Engineer: The target is an acyl carrier protein from Bacteroidota.

Target sequence: MNQTAIIEKINGFLVEEFEVEPGKIVPEANLRETLELDSLDYIDLVVVIESNFGFKVKPEDFVNIATFQNFYDYVAGRVAEKVTS

Starting minibinder: MSAAEVRRGYRLLEKFKAMMKEVHRKQGSRAGGAAARRRIRKEHAREFAQLSDFLMYKFRKANQ

Backbone model:
């Protein structure tokens, strides 16, 4: 799965499941500020990520994710690790 | 935040992840699980508040 497909999948579930406005999903925007998720929604996001991509997410992983671009890069890296390790 | 509080935070995270995984598995989507999520938030309100404090701590520390 290439990064374009990952981005499309992520943005899709952010819009449809979390009702994020598509125009606010830009690479340099802050993820947490844009999503405005509470703690339960944040956990639900983690569950949705694991469901869609098949890797486990830890809180330490997510704390290094500031922007949407950081998020996409994180997911792409984890998807690549899943295939090769 | 103390080491004991951090360990409890991770334990609460695992507990709530397990509950959310079960909801998602049974309901098939986030939208389908809305009632179950409201019930969990209500029934576990104290632990949820503790988990929320833990996550805020982790995110502030990472952003330093």
């Amino acid at each position: 799965m290439n990064q374009t497909a990952i981005i499309e999948k992520i943005n899709g579930f952010l819009v449809e499941e979390f009702e994020v406005e598509p125009g606010k999903i830009v690479p340099e925007a802050n993820l947490r500020e844009t999503l405005e998720l509470d703690s339960l929604d944040y956990i639900d996001l983690v569950v949705v990520i694991e469901s869609n991509f098949g890797f486990k997410v830890k809180p330490e992983d997510f704390v290094n994710i500031a922007t949407f671009q950081n998020f996409y890069d994180y997911v792409a890296g984890r998807v690549a690790e899943k295939v090769t390790s | 935040m103390s080491a004991a509080e951090v360990r409890r935070g991770y334990r609460l995270l695992e507990k709530f992840k397990a509950m959310m995984k079960e909801v998602h598995r049974k309901q098939g989507s986030r939208a389908g699980g809305a009632a179950a999520r409201r019930r969990i938030r209500k029934e576990h309100a104290r632990e949820f508040a503790q988990l929320s404090d833990f996550l805020m701590y982790k995110f502030r520390k990472a952003n330093q």

Analyst: Every structure and effect on binding here is computed, not measured.

Engineer: Does the binder mutant with p.Leu13Trp and p.Lys21His, both in helix 1, bind more weakly?

Analyst: No, it is predicted to bind far more strongly, and becomes the working design. Trp13 keeps leucine's contacts with target Ile43 and Pro59, reaches Val46, Val57 and Lys58, and hydrogen-bonds to the Val57 backbone. His21 stays against target Val47 and adds a hydrogen bond to Glu50. Either mutation could account for the gain.

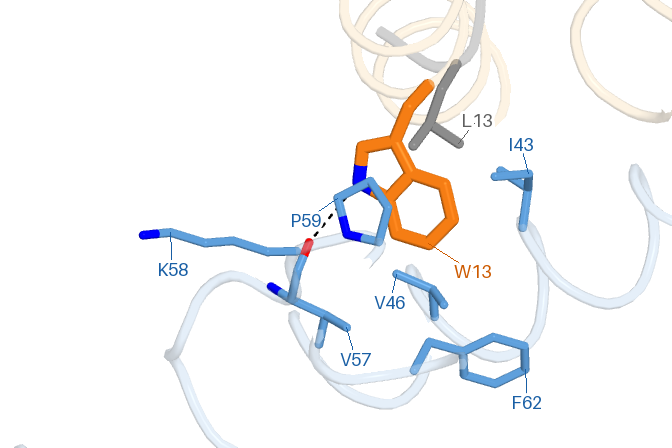
The p.Leu13Trp site, with the old side chain gray, the new one orange, and target residues including Ile43, Val57 and Pro59 blue. The close-ups each come from a single predicted structure, whose polar contacts are dashed; the discussion ignores those that don't recur across predictions.

Engineer: Does p.Arg41Trp in helix 2, with p.Leu55Gln in helix 3, hurt or help?

Analyst: It hurts predicted binding, so neither is kept. Trp41 touches target Ser39 but gives up arginine's salt bridges to Asp38 and Asp41. Gln55 replaces a loosely engaged leucine and hydrogen-bonds to target Tyr42 and the Pro59 backbone. The lost charge pairing may outweigh those bonds.

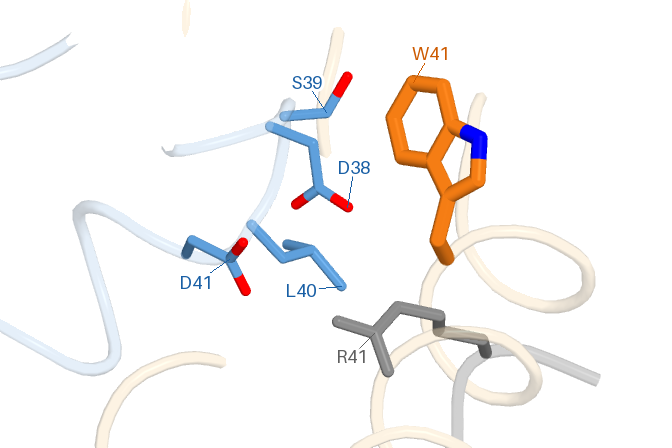
The p.Arg41Trp site with target Asp38, Ser39, Leu40 and Asp41.

Engineer: What does p.Gly33Arg in helix 2 do to the strength of the complex?

Analyst: It strengthens the modelled complex and joins the working design. Glycine has no stable contact, whereas arginine forms a salt bridge with target Glu17. Binder Arg37 also pairs with Glu17, and binder Arg30 trades target Phe18 for Glu19. Extra positive charge seems to suit this acidic patch.

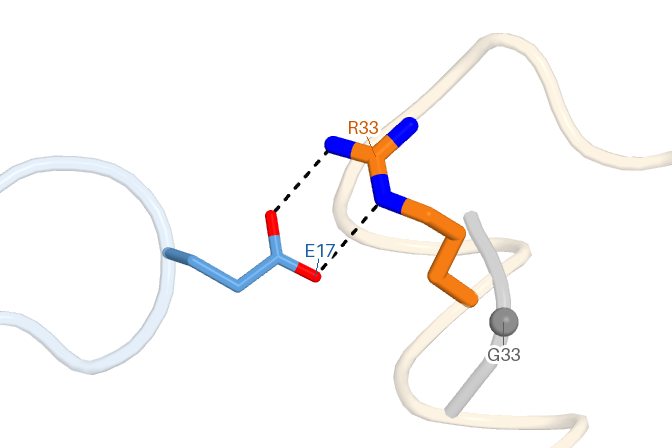
The p.Gly33Arg site with target Glu17.

Engineer: Does p.Met20Arg in helix 1 weaken binding?

Analyst: Yes, greatly, in the prediction, so Met20 stays. Methionine lies against target Leu40, Ile43, Asp44 and Val47. Arginine gains a salt bridge to Asp44 but leaves Leu40, and binder His24 loses its hydrogen bond to Asp44. A charge probably fits poorly in this largely nonpolar spot.

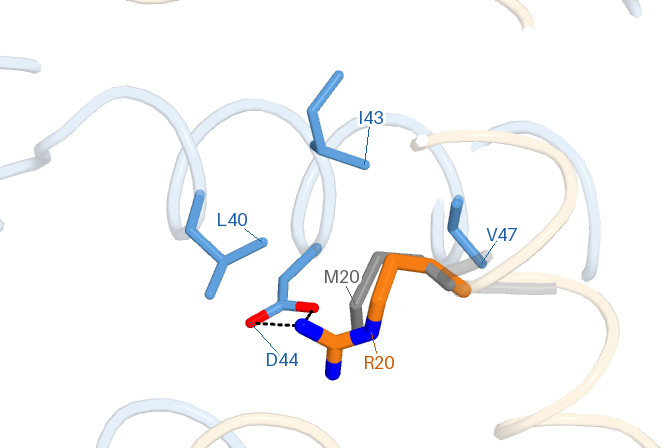
The p.Met20Arg site with target Leu40, Ile43, Asp44 and Val47.

Engineer: Say whether p.Tyr10Lys with p.His21Ile, both in helix 1, hurts or helps.

Analyst: Neither, by prediction, and the working design stands. Lys10 replaces tyrosine's packing at target Pro59 and Glu60, and its hydrogen bond, with a Glu60 salt bridge. Ile21 keeps target Val47 but loses the bond to Glu50. The effects may be small or may cancel.

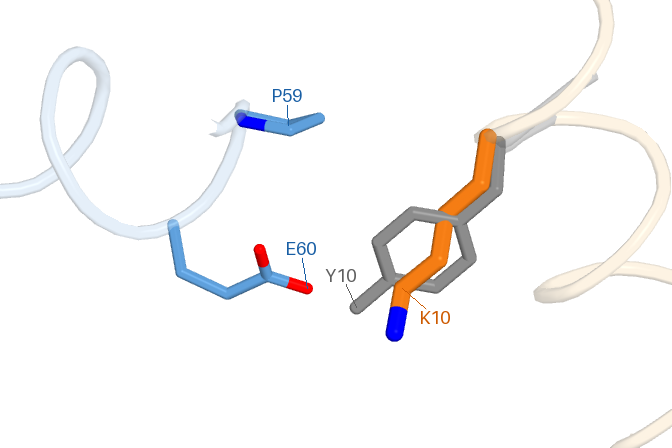
The p.Tyr10Lys site with target Pro59 and Glu60.

Engineer: What does p.Leu55Phe do to the complex?

Analyst: It is predicted to strengthen it, and is carried forward. Leucine touches only target Ser39, while phenylalanine also reaches Tyr42, Ile43 and Phe62. The larger ring appears to fill a hydrophobic space that leucine leaves open.

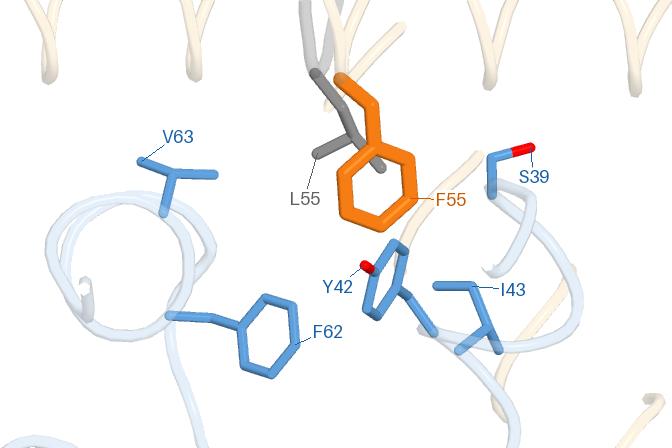
The p.Leu55Phe site with target Ser39, Tyr42, Ile43 and Phe62.

Engineer: Does p.Arg37Lys in helix 2 weaken binding?

Analyst: No, computed binding looks unaffected, and Arg37 is retained. Lysine loses the salt bridge to target Glu17 but preserves those to Asp41 and Asp44, along with the Leu40 contact. A flexible cation reaching the aspartates seems sufficient.

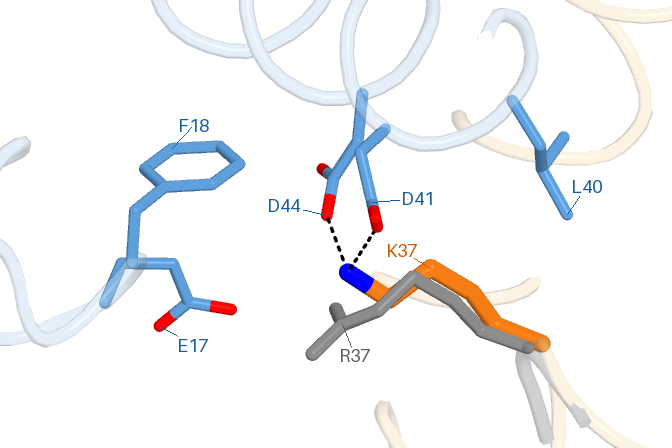
The p.Arg37Lys site with target Glu17, Leu40, Asp41 and Asp44.

Engineer: Does p.Phe55Glu hurt or help?

Analyst: It hurts in the model, so Phe55 stays. Glutamate hydrogen-bonds to target Ser39 but abandons Tyr42, Ile43 and Phe62. That bond probably cannot repay the lost ring packing, especially with a negative charge facing an acidic target.

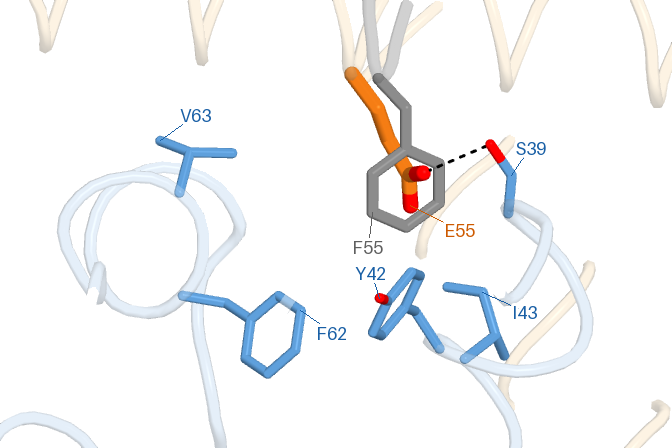
The p.Phe55Glu site with target Ser39, Tyr42, Ile43 and Phe62.

Engineer: How does p.Arg37Phe affect the strength of the complex?

Analyst: It weakens the predicted complex sharply and is dropped. The ring rests on target Asp44, without arginine's salt bridges to Glu17, Asp41 and Asp44. Since lysine is tolerated, the missing charge is the likely cause.

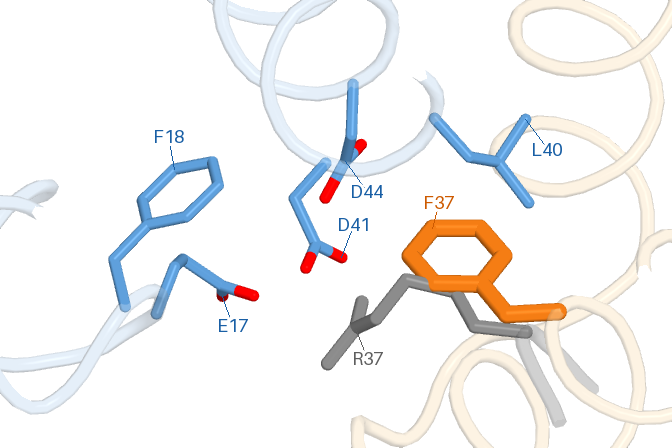
The p.Arg37Phe site with target Glu17, Asp41 and Asp44.

Engineer: Does p.Trp13Phe weaken binding?

Analyst: Yes, it is expected to, so Trp13 remains. Phenylalanine retains most of the packing, but misses target Val46 and has no ring NH to donate to the Val57 backbone. This suggests that tryptophan's size and hydrogen bond are useful here.

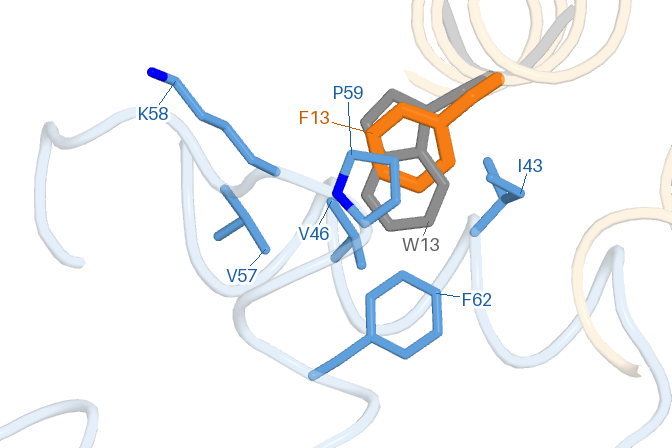
The p.Trp13Phe site with target Ile43, Val46, Val57 and Pro59.

Engineer: Say whether p.Arg37His hurts or helps.

Analyst: It hurts computed binding and is not kept. Like phenylalanine, histidine touches target Asp44 and forms none of arginine's salt bridges. It is shorter and mostly neutral, though its polarity may explain why the penalty is milder than phenylalanine's.

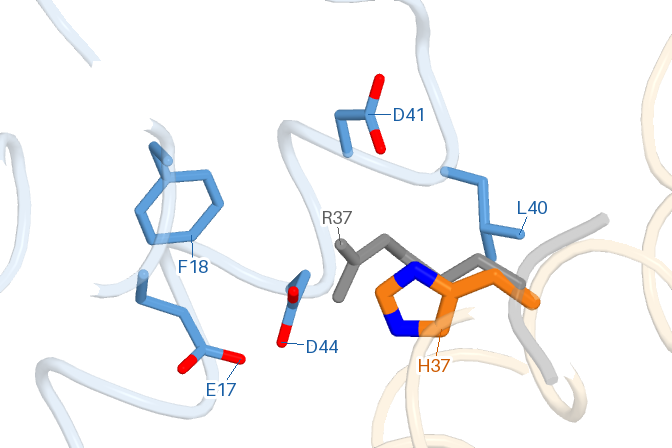
The p.Arg37His site with target Glu17, Asp41 and Asp44.

Engineer: What do p.Arg33Lys and p.Phe55Ala together do to the complex?

Analyst: They weaken it greatly in the prediction, and both are discarded. Lys33 keeps the salt bridge to target Glu17, though not the packing. Ala55 only grazes target Ser39, losing Tyr42, Ile43 and Phe62. The missing ring is the likelier cause, but this mutant cannot separate the two.

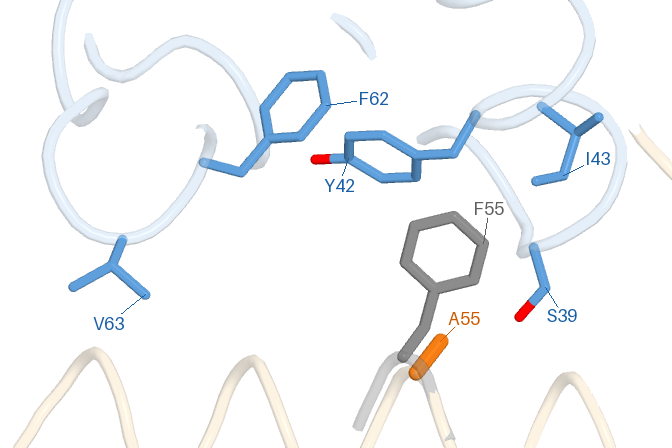
The p.Phe55Ala site with target Ser39, Tyr42, Ile43 and Phe62.

Engineer: Does p.Leu51Asn in helix 3 weaken binding?

Analyst: Yes, the predicted loss is large, so Leu51 stays. Leucine touches target Ser39 and Ile43, while asparagine finds no lasting partner. Binder Lys17 and Met20 also lose Ile43, and binder Phe16 loses target Leu40, so leucine may support the surrounding hydrophobic cluster.

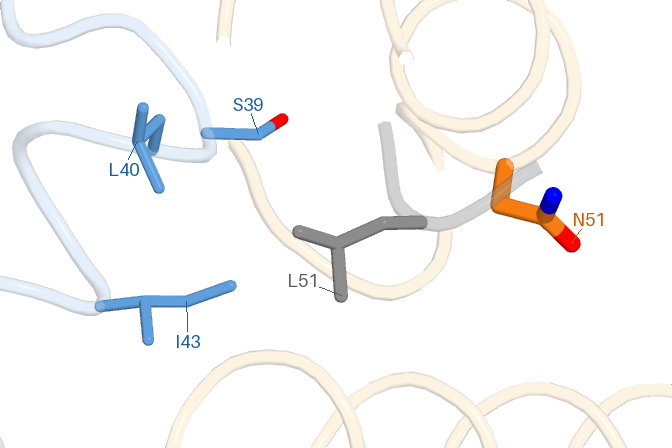
The p.Leu51Asn site with target Ser39, Leu40 and Ile43.

Engineer: Does p.Phe48Asn, also in helix 3, hurt or help?

Analyst: It hurts modelled binding and is set aside. Phenylalanine covers target Asp38 and Leu40. Asparagine instead hydrogen-bonds to target Ser39, while binder Ser52 loses its own bond there. Packing is apparently sacrificed for no net polar gain.

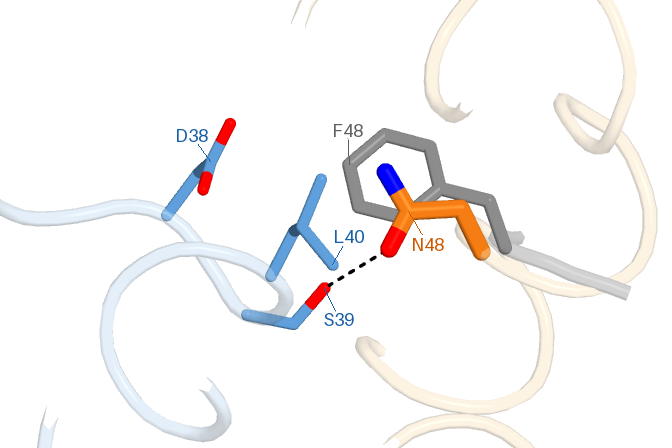
The p.Phe48Asn site with target Asp38, Ser39 and Leu40.

Engineer: What does p.Arg41His, with p.Lys58Phe in helix 3, do to the complex?

Analyst: The pair is predicted to weaken it, leaving the working design unchanged. His41 has a hydrogen bond to target Asp38 in place of salt bridges to Asp38 and Asp41. Phe58 lies against target Pro59, Glu60 and Val63, without lysine's Glu60 salt bridge. Either lost charge could matter.

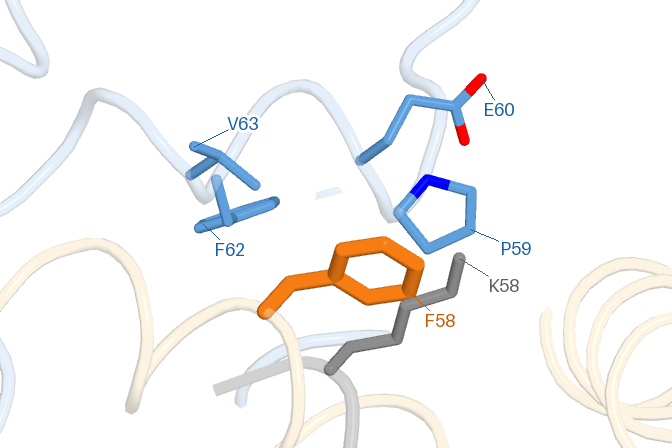
The p.Lys58Phe site with target Pro59, Glu60 and Val63.

Engineer: Does p.Lys58Leu alone weaken binding?

Analyst: No, predicted binding is about the same, and the binder keeps Lys58. Leucine exchanges the salt bridge to target Glu60 for contact with Pro59, and still touches Val63. That bridge seems replaceable, which casts suspicion on His41 in the previous mutant. Binder Trp13 also loses its hydrogen bond here, so that bond may not be essential.

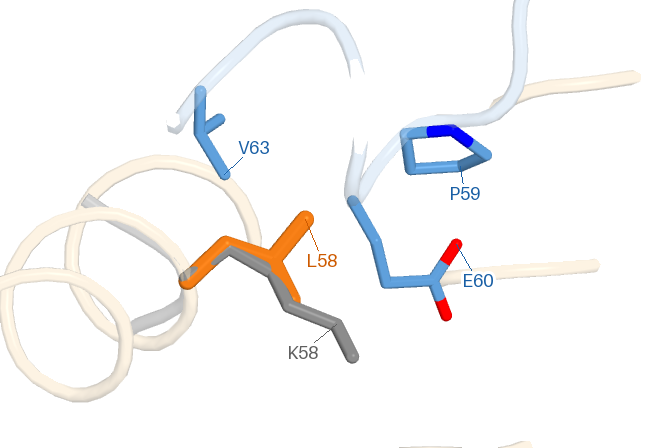
The p.Lys58Leu site with target Pro59, Glu60 and Val63.

Engineer: Say whether p.Phe54Tyr in helix 3 hurts or helps.

Analyst: It hurts, by prediction, so Phe54 remains. Both rings sit against target Pro59, so the direct contact does not explain it. The cost may be indirect, as binder Tyr10 loses target Glu60 and binder Leu51 loses target Ile43.

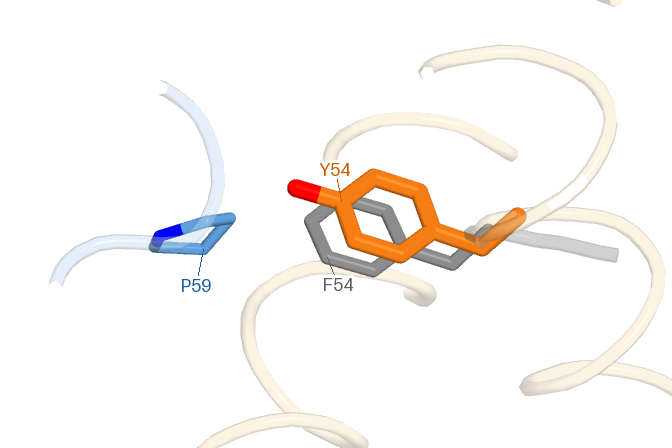
The p.Phe54Tyr site with target Pro59.

Engineer: What does p.Ser52Tyr in helix 3 do to the complex?

Analyst: It weakens the modelled complex severely and is not adopted. Serine hydrogen-bonds to target Ser39, which tyrosine merely brushes. Binder Phe16 and Leu51 also lose target Leu40 and Ser39 respectively, suggesting that the bulky ring disturbs a close fit.

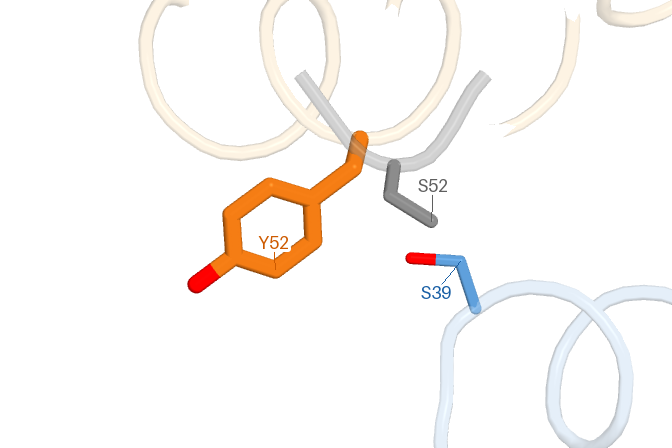
The p.Ser52Tyr site with target Ser39.

Engineer: Which design comes out best overall?

Analyst: The one carrying p.Leu13Trp, p.Lys21His, p.Gly33Arg and p.Leu55Phe. It is predicted to bind far better than the start, with a confidently modelled interface.

Its sequence: MSAAEVRRGYRLWEKFKAMMHEVHRKQGSRAGRAAARRRIRKEHAREFAQLSDFFMYKFRKANQ

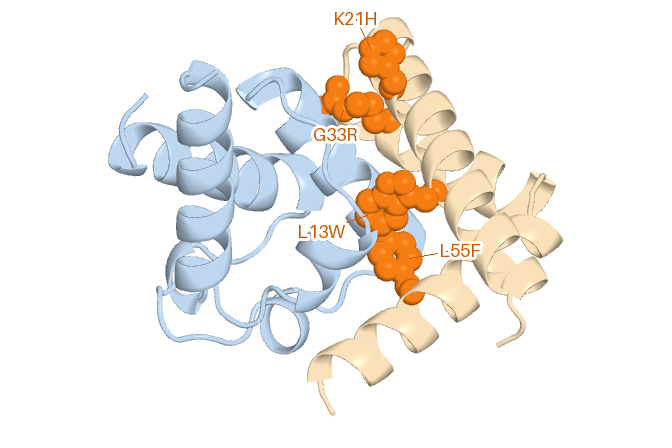
The whole final complex, with the target pale blue, the binder pale orange, and side chains that differ from the start as orange spheres.

Engineer: What does this target want from a binder?

Analyst: The predictions favor hydrophobic cover over target Leu40, Tyr42, Ile43, Pro59 and Phe62. On the binder, that means large aromatics at Trp13 and Phe55, supported by nonpolar Met20, Phe48, Leu51 and Phe54, with a small Ser52 bonding to target Ser39.

They also favor positive charge along helix 2, facing target Glu17, Asp38, Asp41 and Asp44: arginine at binder position 33, arginine or lysine at 37, and probably arginine at 41, which changes only in paired mutations. Binder position 58 tolerates leucine, and positions 10 and 21 tolerate lysine and isoleucine together.

They disfavor neutral rings at 37, charge at 20, small polar residues at 48 or 51, bulk at 52, an added hydroxyl at 54, and loss of the ring at 55.